# Nanobody design against a bacterial DnaJ domain protein

A tryptophan on a helix was the most distinctive residue of the site on this target, a bacterial heat shock protein DnaJ domain protein. The site also included leucine and methionine side chains, along with polar and charged residues.

Target sequence: MLSFDTLMKAKTLLGLSDKATLFDIKSRYKSMMQQWHPDKHPEDPETAHAMSTQINEAYAILLEYCSNYEYNLDENFLKEQTLTPQEWWAKKFGGR

Starting nanobody (VHH): QVQLQESGGGLVQAGGSLRLSCVASGRISSDAAMVWFRQAPGKERKFVAAIYNGFEIYAESVKGRFTISRDNAKNTVHLQMNSLKPEDTAVYYCHSLDARTGISYWGKGTQVTVSS

Predicted starting complex, target first:
Amino acid sequence: MLSFDTLMKAKTLLGLSDKATLFDIKSRYKSMMQQWHPDKHPEDPETAHAMSTQINEAYAILLEYCSNYEYNLDENFLKEQTLTPQEWWAKKFGGR
Amino acid sequence: QVQLQESGGGLVQAGGSLRLSCVASGRISSDAAMVWFRQAPGKERKFVAAIYNGFEIYAESVKGRFTISRDNAKNTVHLQMNSLKPEDTAVYYCHSLDARTGISYWGKGTQVTVSS
């Protein structure tokens, strides 16, 4: 379920910035799981388990968000995004 | 080194409300979870609720009835308990757990008794 509330809670739990790559999301997930894994908290495995469960859910929510994101694959857009510096310069200042 | 002190416990009728408070005597890491546990007579200590960086977690048995909150300015955590049931009768413990260091603190507990 991708609501504003669930997305904001997931972002907050993983400590993500307003701009994050999929790599950032995966890195934060791995870091949080390493910190909260119940094996690392033998004196209070119940709290660690509860946190780990929430971290896994937050990660799944963010992966769903990313999986439904539409990237622009228009031919002209892709050509523009992949110009060499020389091609970009020629297009911007070369005149036609 | 840090002492956690609970307050707000007492006797209340079923359906009633209580608000528990937990004050820390020293600084608690901003990355520490603040947690409420409870222990009923003859039972093991059980997780009730936690708050971590504003994120709230509840045991299924208390969802919708209990609310955890944290006041960083006053170094205090609260547990608002509504629609209390006799099954909620227990000693309630405040707990702090810093996942990065493993440093934890426990309070001495406060008794909550819910009569039918």
């Amino acid at each position: 379920m991708l609501s504003f509330d669930t997305l904001m809670k997931a972002k907050t739990l993983l400590g993500l910035s307003d701009k994050a790559t999929l790599f950032d999301i995966k890195s934060r997930y791995k870091s949080m799981m390493q910190q909260w894994h119940p094996d690392k908290h033998p004196e209070d495995p119940e709290t660690a388990h509860a946190m780990s469960t929430q971290i896994n859910e937050a990660y799944a929510i963010l992966l769903e968000y990313c999986s439904n994101y539409e990237y622009n694959l228009d031919e002209n857009f892709l050509k523009e995004q992949t110009l060499t510096p020389q091609e970009w310069w020629a297009k911007k200042f070369g005149g036609r | 080194q840090v002492q956690l002190q609970e307050s707000g416990g007492g006797l209340v009728q079923a359906g009633g409300s209580l608000r528990l408070s937990c004050v820390a005597s020293g600084r608690i890491s901003s990355d520490a979870a603040m947690v409420w546990f409870r222990q009923a007579p003859g039972k093991e200590r059980k997780f009730v609720a936690a708050i971590y960086n504003g994120f709230e977690i509840y045991a299924e048995s208390v969802k919708g009835r209990f609310t955890i909150s944290r006041d960083n300015a006053k170094n205090t955590v609260h547990l608002q308990m509504n629609s209390l049931k006799p099954e909620d009768t227990a000693v309630y413990y405040c707990h702090s757990l810093d996942a990065r260091t493993g440093i934890s603190y426990w309070g001495k507990g406060t008794q909550v008794t819910v009569s039918s």

Numbering runs sequentially along each chain and follows no antibody scheme. At the start, binder A33, Y52, L97 and A99 lay against the tryptophan, target W36, while binder framework residues F37 and F47 met the target's acidic D44/E46 patch. Nothing was measured in a lab: all structures and outcomes were computed. Each variant was built on the best design so far, called the reference, and compared with it.

## 1. G102S

G102S, in CDR3, was predicted to enhance affinity. The glycine had made no steady contact, whereas serine rested against target H41 and hydrogen-bonded to both H41 and the backbone of target K40. This polar anchor probably outweighed the packing lost at target L13 and Q35. The variant became the reference.

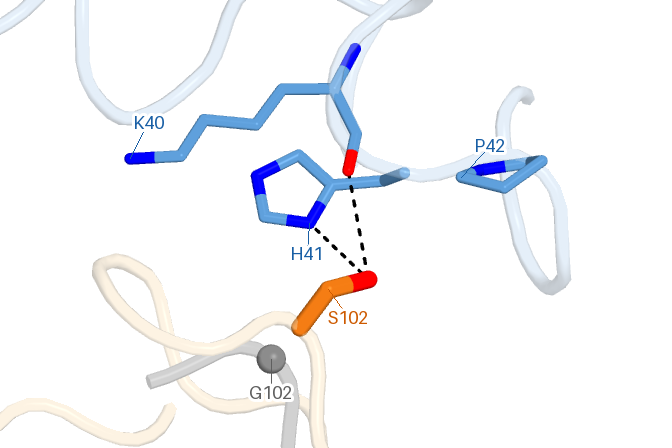
G102S near target K40, H41 and P42, with the old side chain gray, the new one orange and target residues blue. Only one of the repeated predictions is pictured each time, with dashes for its possible hydrogen bonds; the text follows the consensus of the predictions, so the two can differ.

## 2. F55K, D98T, S104N

F55K, D98T and S104N in the binder greatly weakened predicted binding. In CDR2, F55 had covered target K9, L13 and Q54, while the two CDR3 residues only grazed the target. The variant could not be placed reliably, so any penalty from putting lysine beside target K9 remained an inference.

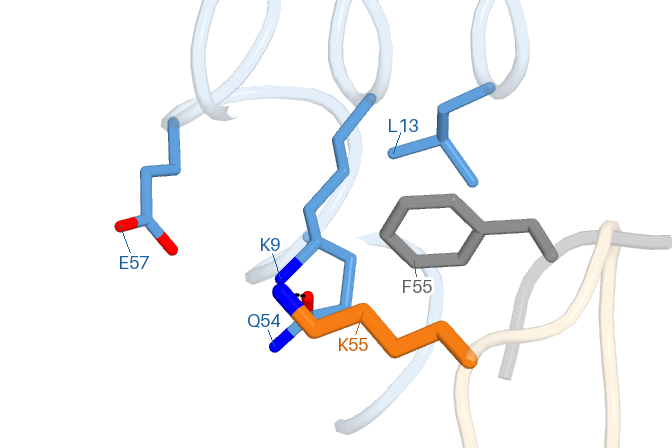
F55K beside target K9, L13, Q54 and E57.

## 3. H95T, R100L, S104K

With H95T, R100L and S104K, the binder was expected to bind about as strongly as the reference, which was retained. Within CDR3, T95 gave up the histidine's hydrogen bond to target D44, K104 formed a salt bridge to that same aspartate, and L100 settled against target Q35. The gains and losses may have cancelled.

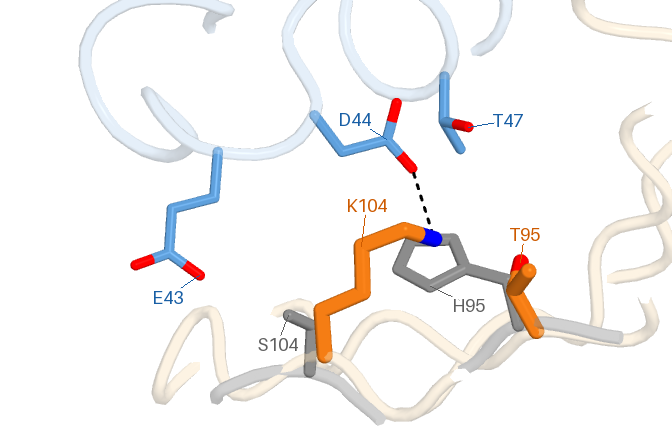
S104K and H95T with target E43, D44 and T47.

## 4. F55L, L97F, A99L

F55L, L97F and A99L together were modelled as strongly affinity-reducing. Binder L97, in CDR3, had fitted among target W36, H41, D44 and T47, with binder A99 also on W36. Enlarging both may have crowded the tryptophan, but no dependable pose emerged, and the lost ring at binder position 55 could also have mattered.

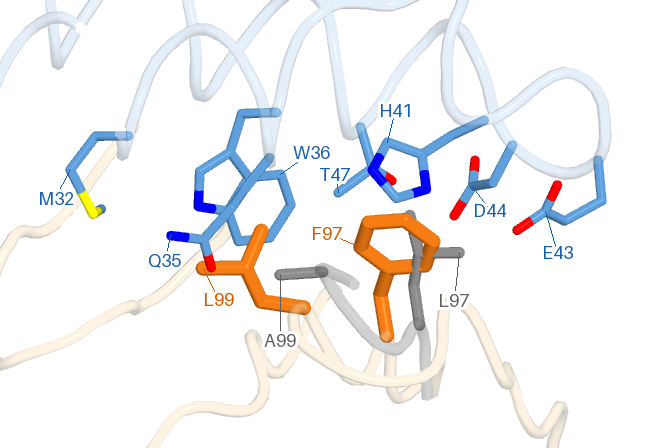
L97F and A99L among target Q35, W36, H41, D44 and T47.

## 5. Y52K, N53R

Y52K and N53R in CDR2 weakened computed binding by a large margin. Binder Y52 had lain against target M32, W36 and M51, while N53 only brushed target T12. The new arrangement was uncertain, although a charged lysine would plausibly suit that hydrophobic patch poorly.

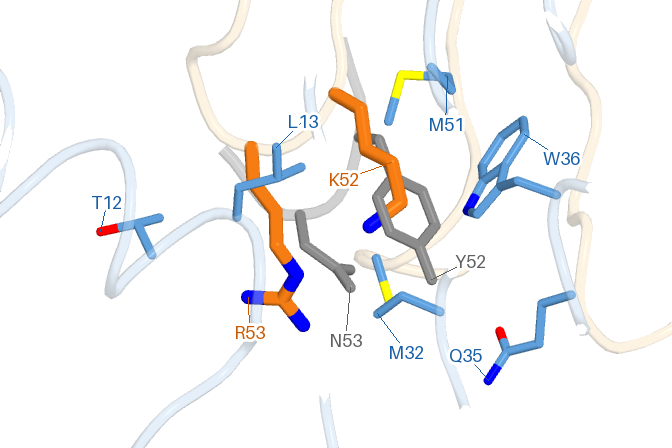
Y52K and N53R near target T12, L13, M32, W36 and M51.

## 6. F55R

With F55R alone, the binder was predicted to bind far more weakly than the reference. No trustworthy complex was obtained. Arginine may have sacrificed the ring's packing on target L13 while bringing a positive charge near target K9, a reading that also fitted lysine in variant 2.

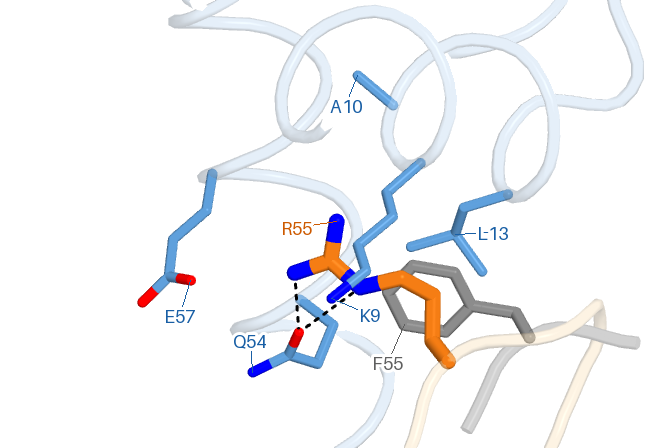
F55R beside target K9, L13, Q54 and E57.

## 7. Y52L, A99P, R100E

The prediction for Y52L, A99P and R100E was a large loss of affinity. Binder L52 still touched target W36 and M51 but no longer reached M32. Binder P99 added contact with target Q35, whereas E100 found no steady partner. Packing at target D44, T47 and A50 also thinned, and no single replacement could be blamed.

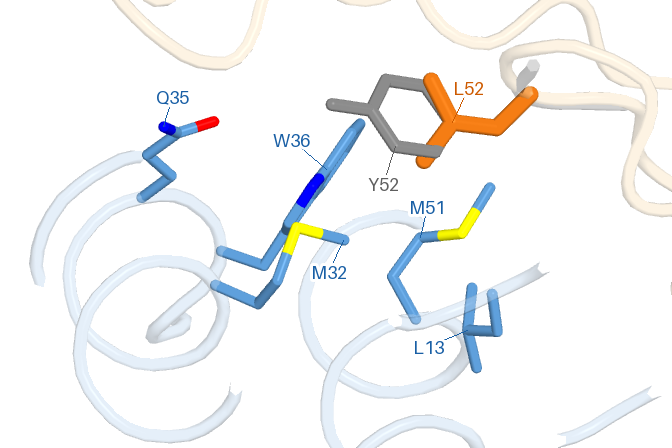
Y52L with target L13, M32, W36 and M51.

## 8. S102V

S102V in the binder weakened predicted binding. Valine has no hydroxyl, and it merely skimmed target K40 and H41 where serine had hydrogen-bonded to both. Together with variant 1, this suggested that the position rewarded hydrogen bonding more than simple bulk. Serine stayed.

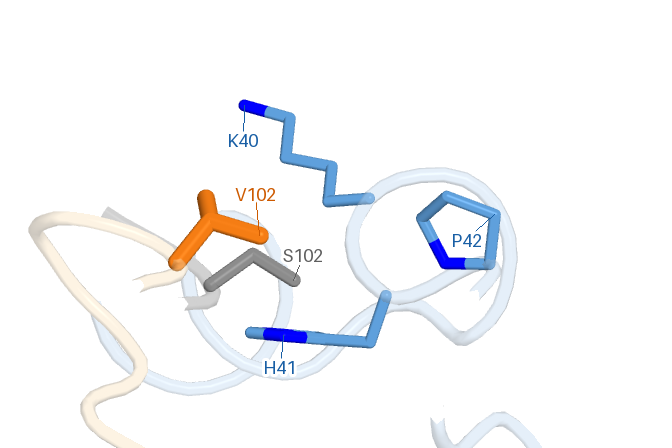
S102V next to target K40, H41 and P42.

## 9. L97W

The L97W binder was expected to bind far more weakly than the reference. Leucine had nestled among target W36, H41, D44 and T47, and with tryptophan the binder could not be positioned with confidence. The space was probably too tight for an aromatic ring, which may also have contributed in variant 4.

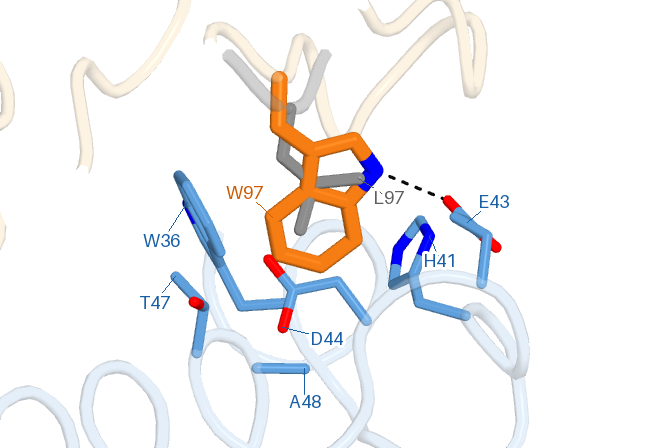
L97W among target W36, H41, D44 and T47.

## 10. A99V, S104H

A99V with S104H was computed to be strongly affinity-reducing. Binder V99 reached target Q35 and H41 as well as W36, and H104 leaned on target E43. However, binder F37 lost target E46, and binder F47 lost target T47 and A50. Extra bulk in CDR3 may have shifted the framework away from the target.

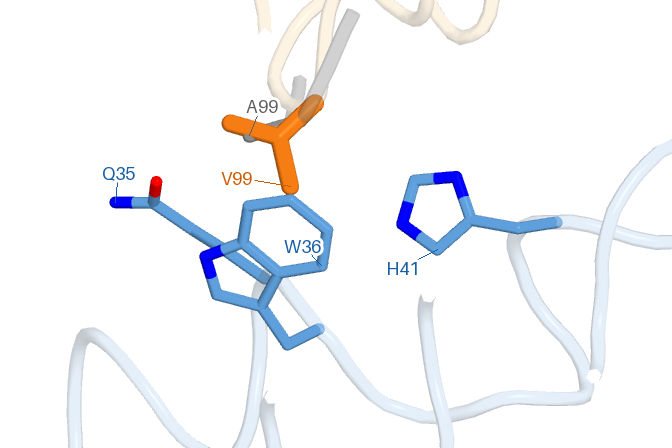
A99V against target Q35, W36 and H41.

## 11. N53R, F55T

N53R and F55T in the binder strengthened predicted binding, and both entered the reference. R53 lay against target L13, despite the like charge of nearby target R28, while the smaller T55 kept only target Q54. Binder Y52 regained target L13 and hydrogen-bonded to W36, and binder A99 gained a backbone hydrogen bond to target H41, although some framework contacts lapsed.

Arginine's long aliphatic stem may have taken over the ring's role at target L13, but neither replacement was tested alone. N53R had also appeared in variant 5, making Y52K the likelier problem there.

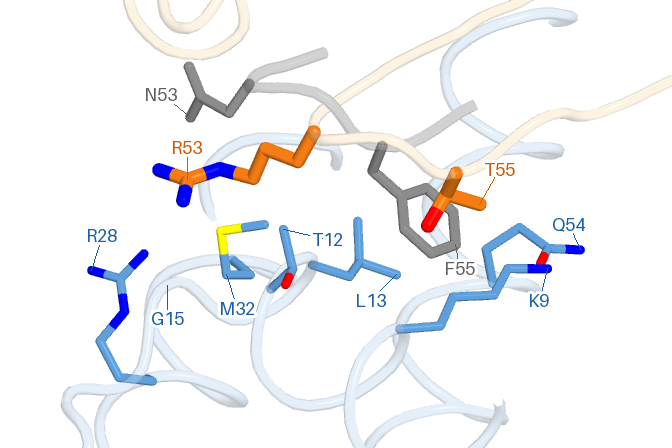
F55T and N53R with target K9, L13, R28 and Q54.

## 12. A32S, I57V, A99P

With A32S, I57V and A99P, the binder was modelled as binding more strongly than the reference, and all three were carried forward. S32, in CDR1, made no lasting contact. V57, in CDR2, kept target M51 and Q54 but released A50. P99 stayed on target W36 and traded the backbone hydrogen bond to H41 for contact with Q35.

Binder R53 now touched target M32 and hydrogen-bonded to the L13 backbone, while binder Y52 lost its hydrogen bond. A better-seated CDR2 or a proline-stiffened CDR3 could explain the gain.

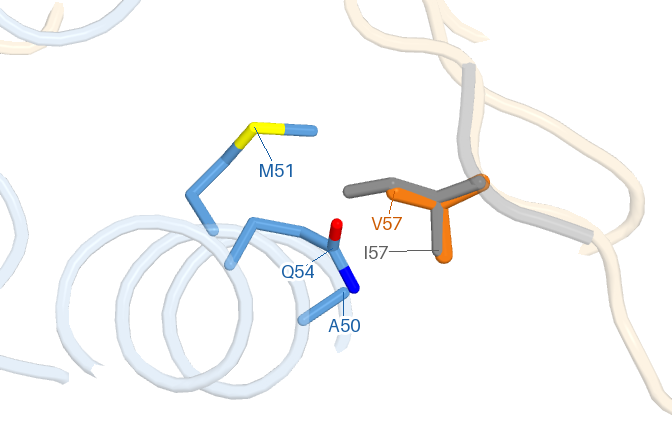
I57V near target A50, M51 and Q54.

## 13. Y52L, T55F, V57L

Y52L, T55F and V57L were predicted to reduce affinity sharply. Binder F55 recovered target K9 and L13, and L57 exchanged target M51 for A50. Binder L52, however, retained only W36 of the target patch that tyrosine had covered, and binder R53 came away from target T12 and L13. The restored ring apparently could not offset these losses.

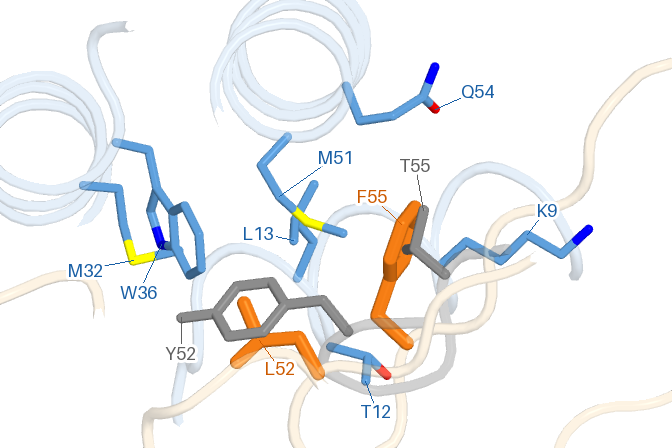
Y52L and T55F with target K9, L13, M32, W36, M51 and Q54.

## 14. D31N, L97F, S102F

D31N, L97F and S102F in the binder greatly weakened modelled binding. N31, in CDR1, stayed marginal to the interface. F97 held target H41 but lost W36, D44 and T47, while F102 could not make serine's hydrogen bonds. The bond from binder H95 to target D44 also disappeared. Both phenylalanines were plausible causes, given variants 8 and 9.

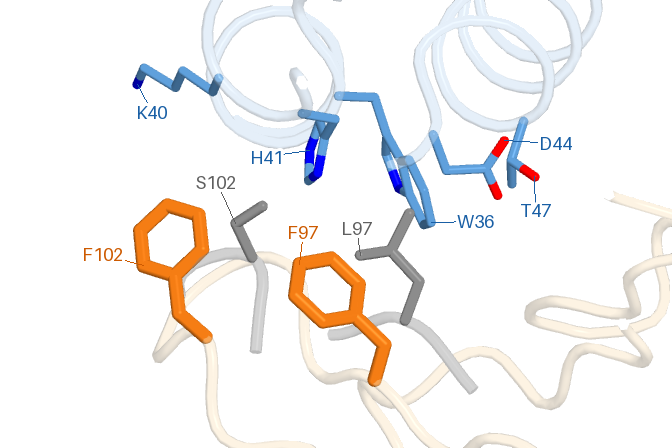
L97F and S102F among target W36, K40, H41, D44 and T47.

## 15. T55Y, V57I, P99A

The binder carrying T55Y, V57I and P99A was expected to bind far more weakly than the reference. Y55 covered target K9, L13 and Q54 and hydrogen-bonded to Q54, while I57 and A99 resumed their earlier contacts. Yet binder R53 lost its hold on target T12 and L13. As in variant 13, a ring at position 55 may have competed with the arginine, though the two reversions could also have contributed.

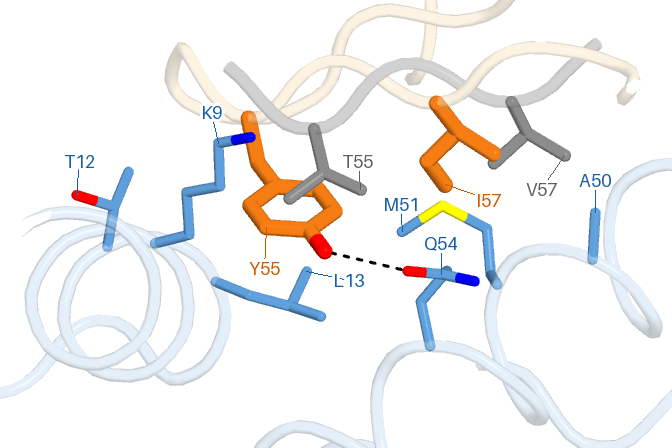
T55Y and V57I beside target K9, L13, A50, M51 and Q54.

## 16. R53G, R100E

R53G with R100E was strongly affinity-reducing in the prediction. Glycine gave up all of the arginine's contacts with target T12, L13 and M32, and glutamate lost target Q35. Added framework packing did not compensate. The missing contacts were a likely cause, perhaps along with a more negative binder facing the target's acidic patch.

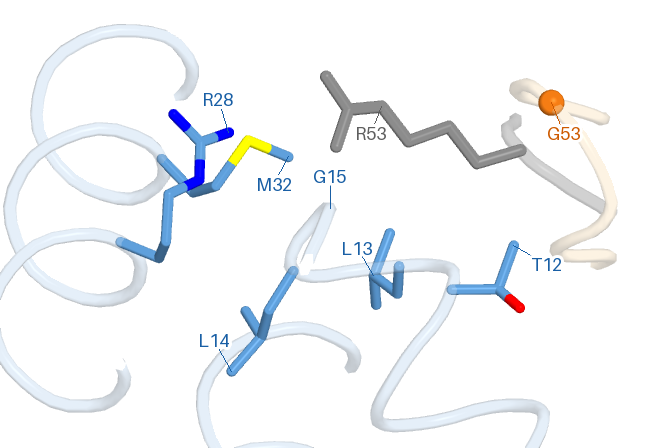
R53G near target T12, L13, R28 and M32.

## 17. V35L

V35L in the binder's CDR1 weakened computed binding severely. Leucine touched target T47 just as valine had, but binder F37 lost target D44, and binder R53 lost its hydrogen bond to the target L13 backbone. The longer side chain may have acted as a wedge, disturbing the fit elsewhere.

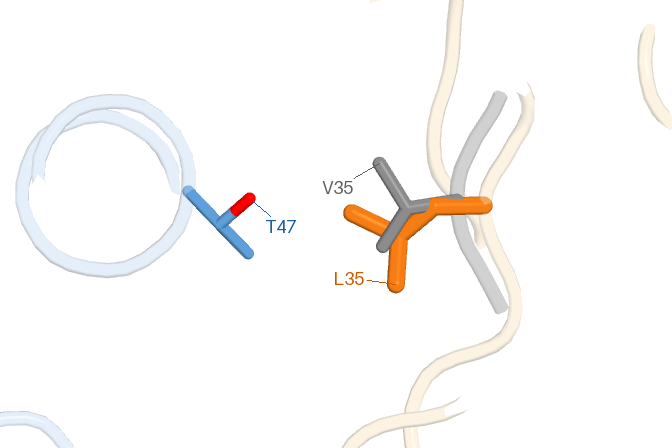
V35L against target T47.

## 18. Y52F, R100F, S102N

With Y52F, R100F and S102N, the binder was predicted to bind more weakly than the reference. F52 preserved tyrosine's contacts, and F100 touched target M32 as well as Q35. N102 hydrogen-bonded to target H41 but not to the K40 backbone, and binder L97 slipped off target D44 and T47. These losses pointed tentatively to the CDR3 replacements.

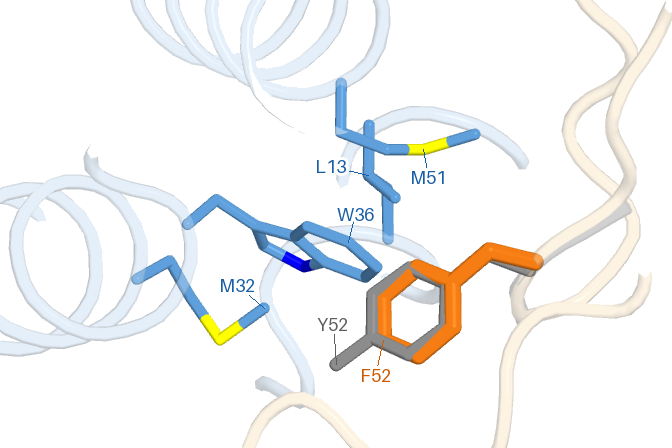
Y52F with target L13, M32, W36 and M51.

## 19. Y52F

Y52F alone was modelled as roughly affinity-neutral, and the reference kept tyrosine. Phenylalanine covered the same target residues, L13, M32, W36 and M51, so the ring seemed to matter more than its hydroxyl. This also suggested that R100F, S102N or both had caused the decline in variant 18.

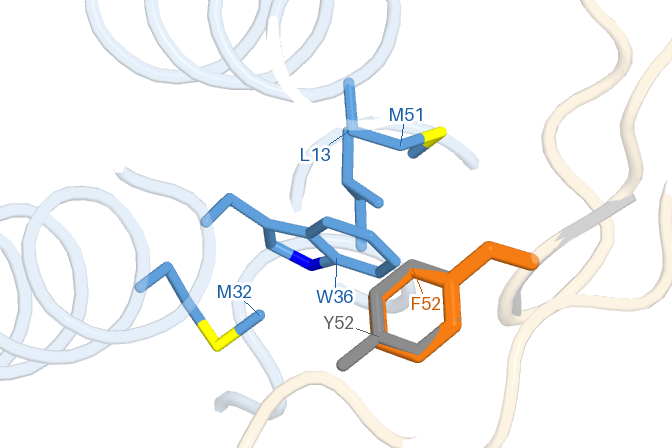
The single replacement Y52F among target L13, M32, W36 and M51.

## The final design

The best design was variant 12, which carried A32S, N53R, F55T, I57V, A99P and G102S. It was predicted to bind far more strongly than the starting nanobody, and its interface was modelled with confidence.

Final sequence: QVQLQESGGGLVQAGGSLRLSCVASGRISSDSAMVWFRQAPGKERKFVAAIYRGTEVYAESVKGRFTISRDNAKNTVHLQMNSLKPEDTAVYYCHSLDPRTSISYWGKGTQVTVSS

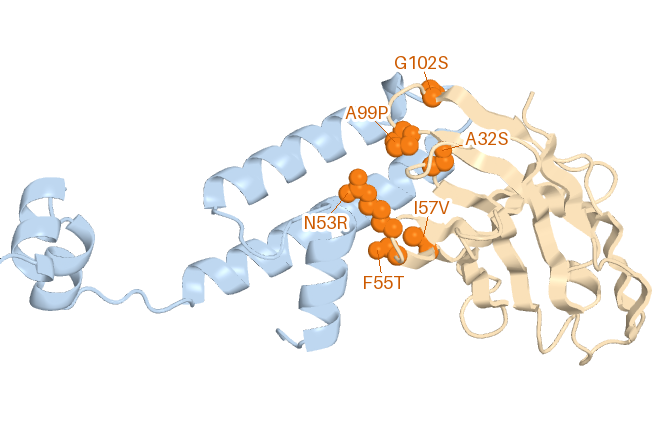
The whole final complex, with the target pale blue, the binder pale orange and side chains that differ from the start as orange spheres.

## What this target wants from a binder

The predictions favored close hydrophobic packing around target W36. That meant an aromatic ring, tyrosine or phenylalanine, at binder position 52, spanning target L13, M32, W36 and M51, and a leucine at position 97. Compact binder residues A33 and P99 completed the contact with the tryptophan, and binder V35 suited target T47.

Among polar contacts, they favored serine at binder position 102, bonded to target H41 and the K40 backbone. Target D44 was partnered by binder H95, although a variant using K104 instead fared similarly. In CDR2, the preferred combination was arginine at 53, reaching target L13, with small threonine and valine at 55 and 57.

The clearest things to avoid, each predicted to weaken binding on its own, were binder V35L, F55R, L97W and S102V. Combined replacements argued less directly against leucine or lysine at 52, phenylalanine at 97, glutamate at 100, and an aromatic ring at 55 once R53 was present. Larger side chains often gained local contacts while the binder lost others, so the predictions favored fit over bulk.